Designing a minibinder for an Aspergillus EthD domain

This site on an EthD domain-containing protein from Aspergillus poses a mixed chemical problem. Its strands and loops expose tryptophan, phenylalanine and methionine alongside acidic and polar groups, so a binder has to cover oily patches without stranding their hydrogen-bonding neighbors.

Target sequence: MPKDLTFNVHYTDEFSHNFYGDGKKLAGNMREIYHDQNIEFPDDFDSTMTVPPVHFMQVSASDDVDVEKLKAVHVPAGLDVEIHEWHM

Starting binder, 84 residues: SRRRLRRLFRRLADEAERLAREGYSREEIEEVLREIAREEGLDVEVVMSPEEMRRRRGPIIGYRPFRDRDGRMEELFVYAHPLQ

Predicted complex (target, then binder):
């Protein structure tokens, strides 16, 4: 059974939001960061109207994906990525 | 189950928007939505506070922006509980 994951992407400072500006560029960057993991990122994602915004991605992962290994993946400076597995 | 969750979220979001247009406070709206979620037997949390959202961590499974009676933007967040 595939795993349901939520990726919440926060900016660590006020200037990193400008660097990543377009939310669609962020999805591409996430695919690059996690390219060797067996997960699929959506083309679009939700963004809050806060300043700075928080971006939320609903990601489906193969059942054999180790979520703790995902959390250990190096994330570029300026981003703070939280990964949560959830189940109804 | 994802279909059931989507139906619940749509009901919560529609109700939140309706109550906001009627002038209810965030706290009043959150209370109503929590009761609906409890009636549906789903273990979710409802947040409309921007301050709580900024500090809160967890899997956001639903998000809806809308305008209240005064035209102010409000945001509804629905969180699932993470697996341990």
């Amino acid at each position: 059974m595939p795993k349901d994951l939520t990726f919440n992407v926060h900016y660590t400072d006020e200037f990193s939001h400008n660097f990543y500006g377009d939310g669609k560029k962020l999805a591409g960057n996430m695919r690059e960061i996690y390219h060797d993991q067996n997960i699929e990122f959506p083309d679009d994602f939700d963004s809050t109207m806060t300043v700075p915004p928080v971006h939320f991605m609903q990601v489906s992962a193969s059942d054999d994906v180790d979520v703790e290994k995902l959390k250990a993946v190096h994330v570029p400076a300026g981003l703070d990525v939280e990964i949560h597995e959830w189940h109804m | 189950s994802r279909r059931r969750l989507r139906r619940l979220f749509r009901r919560l979001a529609d109700e939140a928007e309706r109550l906001a247009r009627e002038g209810y406070s965030r706290e009043e709206i959150e209370e109503v939505l929590r009761e609906i979620a409890r009636e549906e037997g789903l273990d979710v949390e409802v947040v409309m506070s921007p301050e709580e959202m900024r500090r809160r961590r967890g899997p956001i499974i639903g998000y809806r922006p809308f305008r209240d009676r005064d035209g102010r933007m409000e945001e509804l967040f629905v969180y699932a509980h993470p697996l341990q």

All structures here are computed, and every binding outcome is a prediction from a modeled interface, not a measurement. Each design mutates the current lead, initially the starting binder, and is compared with it.

H81R probably leaves the binder holding on about as tightly, by prediction. Both side chains on the third strand only graze target W86 and H87, and the lead stays.

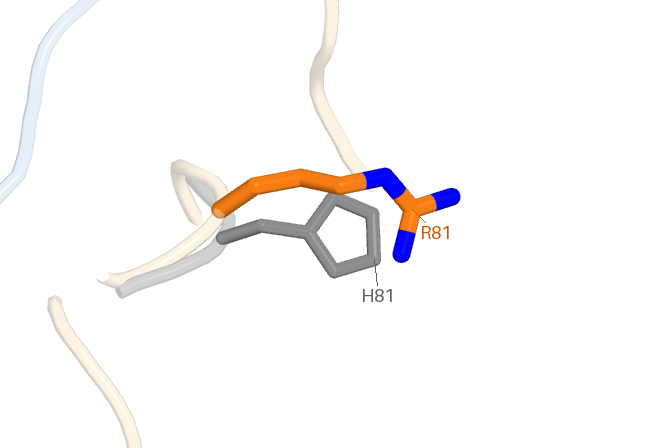
H81R, with no target residue close enough to draw; close-ups show old side chains in gray, new ones in orange and target residues in blue. Dashes in these pictures mark polar contacts in a single prediction; the discussion ignores those that don't recur across predictions.

For G58T, the predicted change in binding is a large decrease. The backbone of this loop glycine hydrogen-bonds to target N8, E82 and H84, whereas the mutant has no reliable docked structure. Threonine's branched side chain may obstruct that close approach.

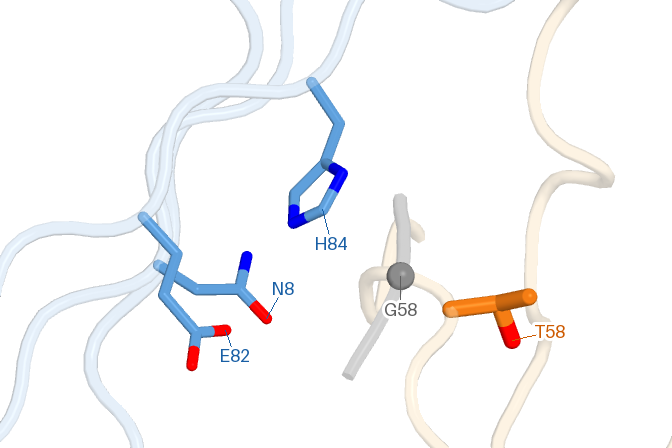
G58T with target N8, E82 and H84.

The design with L42D and R57S has lower predicted affinity than the current lead. On the first strand, aspartate still touches target M88, but puts a charge against an oily group. In the loop, serine trades arginine's salt bridges with target D80 and E82 for hydrogen bonds to target E82 and H84. Either change could be responsible.

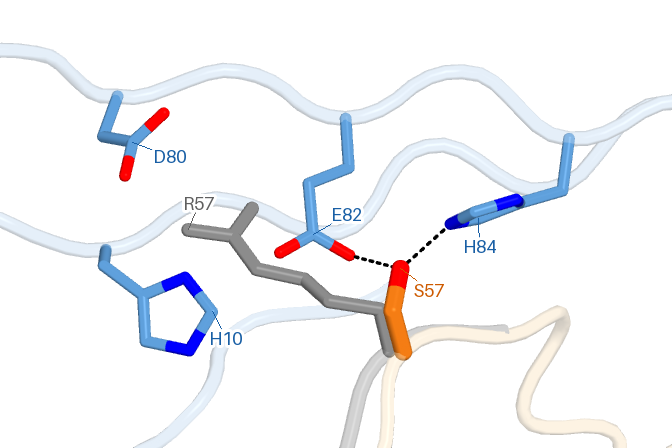
R57S with target H10, D80, E82 and H84.

Here I61G lowers predicted binding. Isoleucine on the second strand rests against target W86, a contact glycine cannot make. Glycine may also loosen the strand.

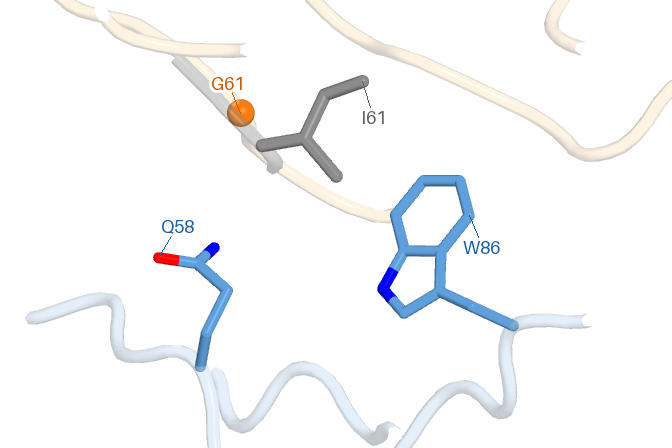
I61G with target Q58 and W86.

R56F is expected to leave the binder gripping less tightly. This loop arginine has no consistent target contact and the mutant's placement is uncertain, so contacts offer no explanation.

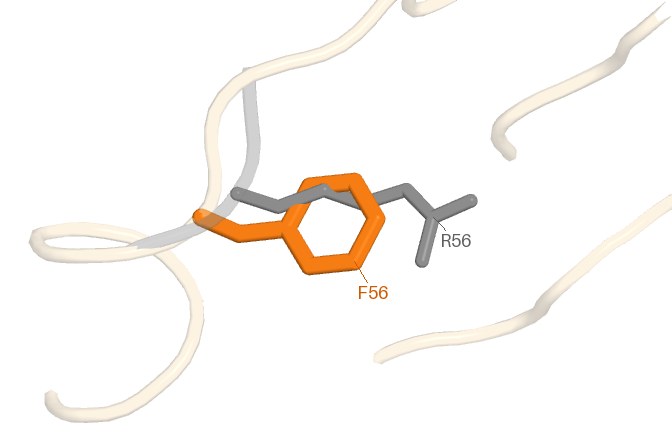
R56F, with no target residue close enough to draw.

With P82E, the computed change in binding is an increase. Proline on the third strand only brushes target H84, E85 and W86, while glutamate forms a salt bridge with target K71 and a hydrogen bond to H84. Its reach and carboxylate plausibly suit these polar partners. This becomes the current lead.

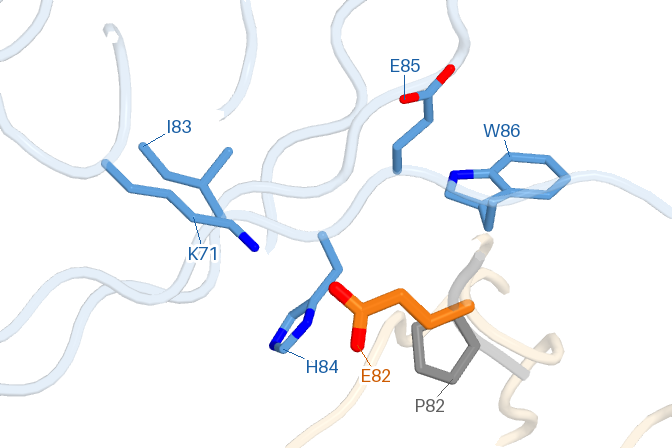
P82E with target K71, I83, H84, E85 and W86.

The design combining R57L and A80Y has much lower predicted affinity. Leucine cannot form arginine's salt bridges, and tyrosine adds bulk where the third strand's small alanine met target W86. With no dependable model of the complex, both remain suspects.

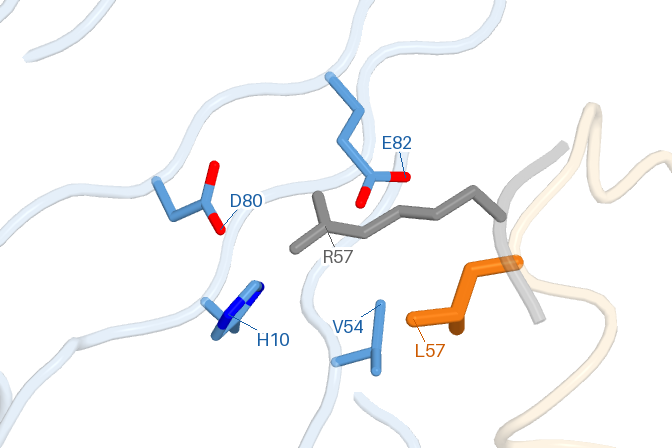
R57L with target H10, V54, D80 and E82.

Here R64G raises predicted binding. Neither residue at this second-strand position makes lasting target contact, so the effect is presumably indirect. On the first helix, binder R2 swaps its salt bridge with target D4 for a backbone hydrogen bond, and L5 gains contact with D4. Binder R57 loses its salt bridge with target E82. The mutation is carried forward.

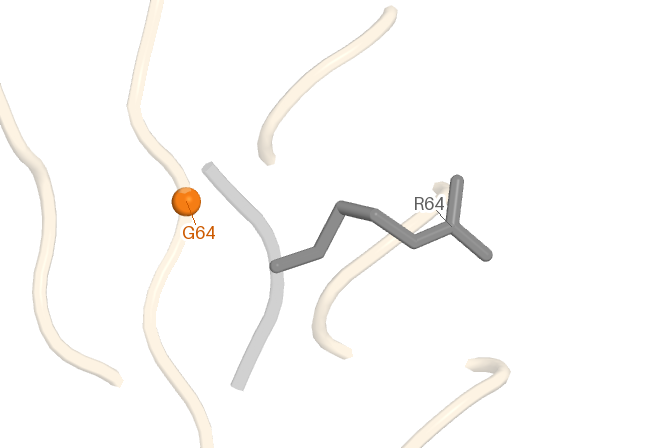
R64G, with no target residue close enough to draw.

Together, I60L and H81R probably leave the binder more tightly bound, according to the model. Loop residue 60 keeps its backbone hydrogen bond to target N8, and its side chain now lies against V54 and F56 instead of N8 and F56, an apt setting for leucine. Residue 81 still skims target W86. H81R's earlier neutrality hints at I60L, though that was on a different lead. Both mutations are kept.

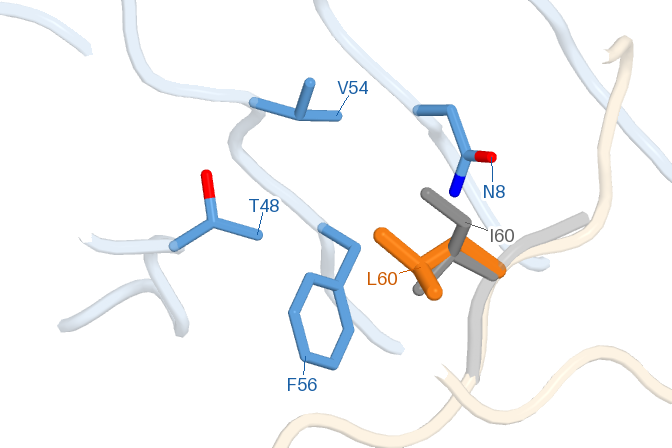
I60L with target N8, T48, V54 and F56.

For F9M, the predicted change is a steep drop in binding. Phenylalanine on the first helix sits against target Q58 and W86, while methionine holds neither, and binder R2, L5 and R6 also lose contacts. The flat ring seems to seat the whole helix.

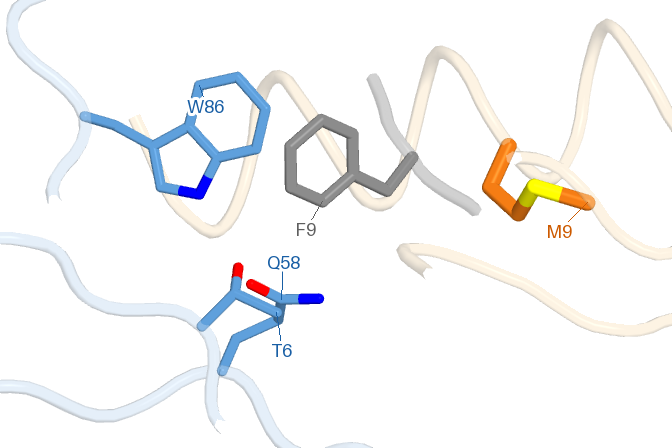
F9M with target T6, Q58 and W86.

The design carrying L5K and R81H has lower modeled affinity. Leucine touches target D4, W86 and M88, but lysine keeps only M88, and the helix loses contact with Q58. Histidine gains a backbone-to-backbone hydrogen bond with target H87. A charge may fit poorly at position 5, but the two effects are not separated.

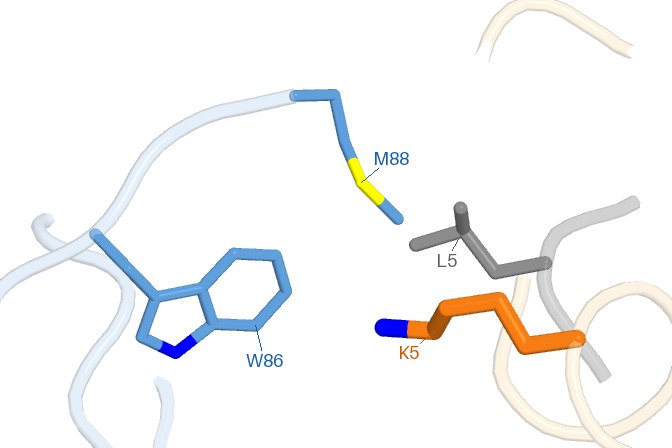
L5K with target W86 and M88, the old binder laid onto the new pose.

Here S1A with E82K sharply lowers predicted binding. The first residue hardly meets target D4 either way. In the current lead, binder E82 now lies along target W86, H87 and M88 and hydrogen-bonds to the H87 backbone. Lysine keeps that bond but loses the packing, making the charge reversal the likelier, though unproven, cause.

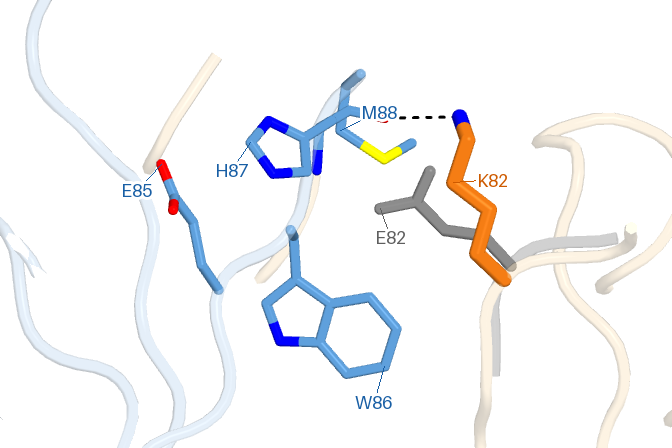
E82K with target E85, W86, H87 and M88.

Y63T with E82M is expected to leave the binder far more loosely bound. Tyrosine on the second strand covers target T48, M49 and F56 and hydrogen-bonds to the M49 backbone, while the shorter threonine reaches only F56. Methionine at binder position 82 makes no sustained contact. Two footholds go at once, so neither can be singled out.

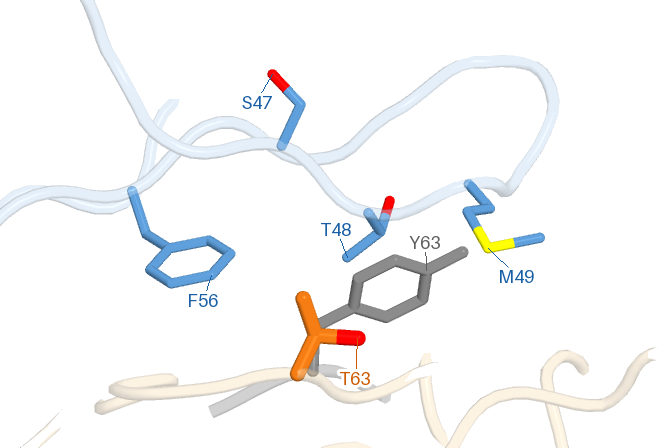
Y63T with target S47, T48, M49 and F56.

With G58H, the computed change in binding is a decrease. Glycine's backbone hydrogen bond to target E82 disappears, and histidine finds no stable partner. As with threonine, the loop may lack the room or flexibility for a side chain.

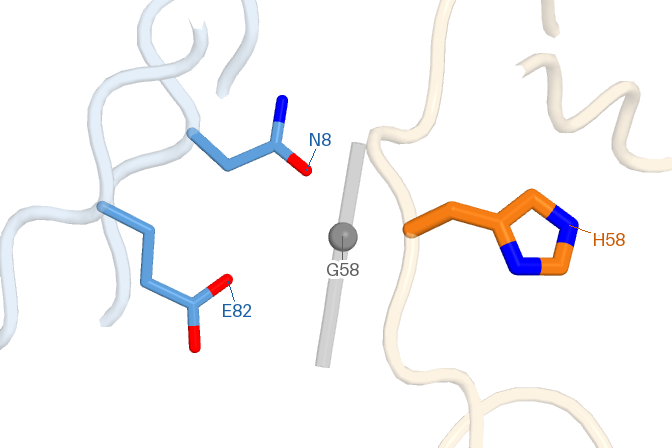
G58H with target N8 and E82.

The design pairing L60M and E82L has far lower predicted affinity. Methionine is floppier than the leucine against target V54 and F56, and leucine at binder position 82 has no polar side chain to offer H87. No trustworthy arrangement emerges, so these remain guesses.

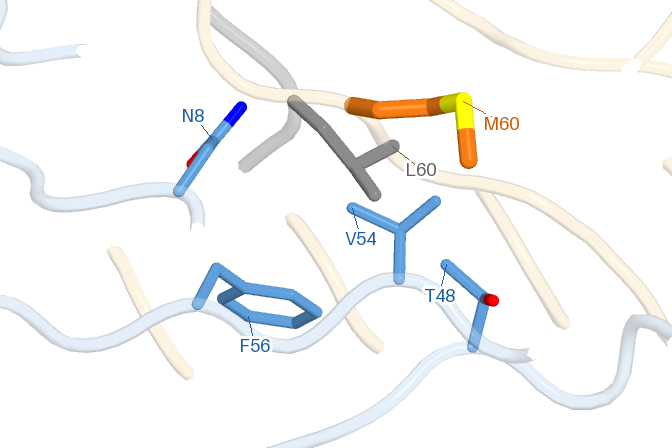
L60M with target N8, T48, V54 and F56.

Here S1G keeps predicted binding roughly steady. Serine and glycine alike sit at the fringe of target D4, so the hydroxyl appears dispensable. The current lead is unchanged.

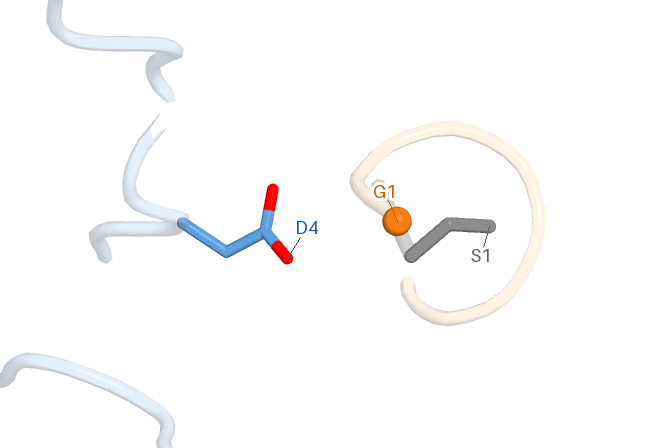
S1G with target D4.

G62W probably leaves the binder holding on much less tightly, the model suggests. Both residues only graze target F56, so contacts do not account for the drop. Tryptophan might crowd the binder's own fold around the second strand.

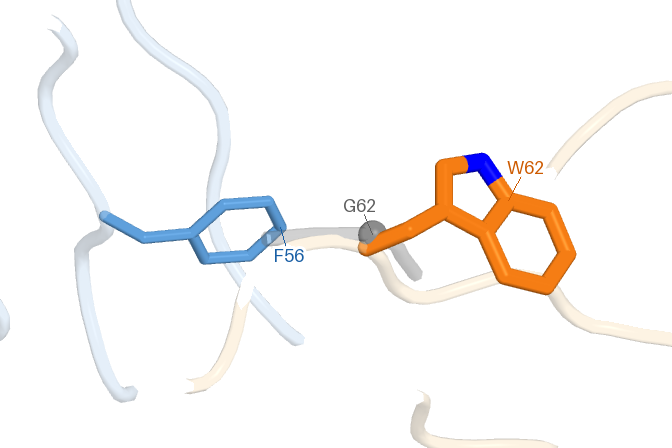
G62W with target F56.

For L42T with E82H, the predicted change is a large fall in binding. Threonine offers less oily surface than the leucine against target W86 and M88, and histidine removes the carboxylate beside target H87. The mutant cannot be placed with confidence, and the loss cannot be assigned to either mutation.

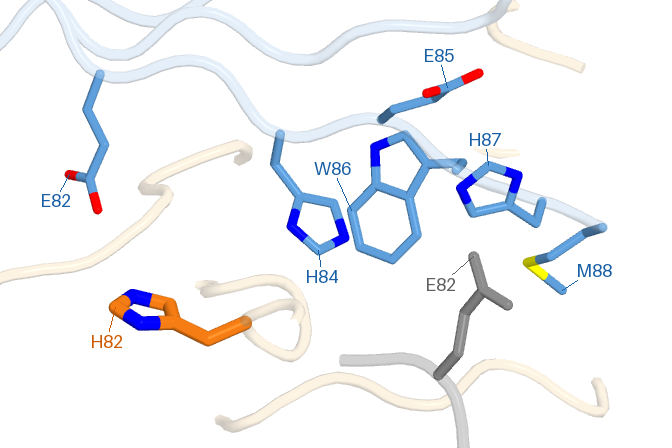
E82H with target E82, H84, E85, W86, H87 and M88, the variant laid onto the earlier design's pose.

The best design overall carries P82E, R64G, I60L and H81R. Its modeled interface is confident, and it is predicted to bind far better than the starting binder.

Final sequence: SRRRLRRLFRRLADEAERLAREGYSREEIEEVLREIAREEGLDVEVVMSPEEMRRRRGPLIGYGPFRDRDGRMEELFVYARELQ

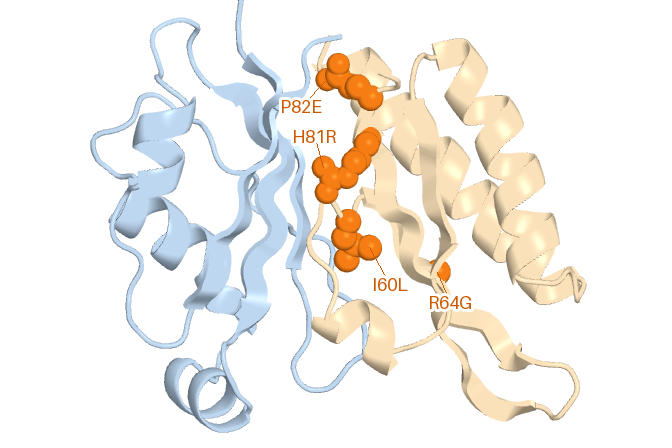
The final complex, with the target in pale blue, the binder in pale orange and side chains that differ from the start as orange spheres.

Against this target, the predictions favor nonpolar cover around W86 and M88, supplied by binder L5, F9, L42 and P59, with the aromatic ring at 9 the best supported. A second patch, spanning target T48, M49, T50, V54 and F56, takes leucine at binder position 60 and aromatics at 63 and 77, with binder E75 hydrogen-bonding to the target loop's backbone. The predictions also favor glutamate at binder position 82, beside the target's last residues, although its later replacements all came with a second mutation.

Glycine is preferred at binder positions 58, 62 and 64, while 1 and 81 tolerate the swaps tried alone. The models argue against a side chain at 58, bulk at 62, phenylalanine at 56, stripping isoleucine from 61 and losing the ring at 9. More tentatively, they discourage charges at 5 and 42, shortening Y63 and giving up arginine at 57.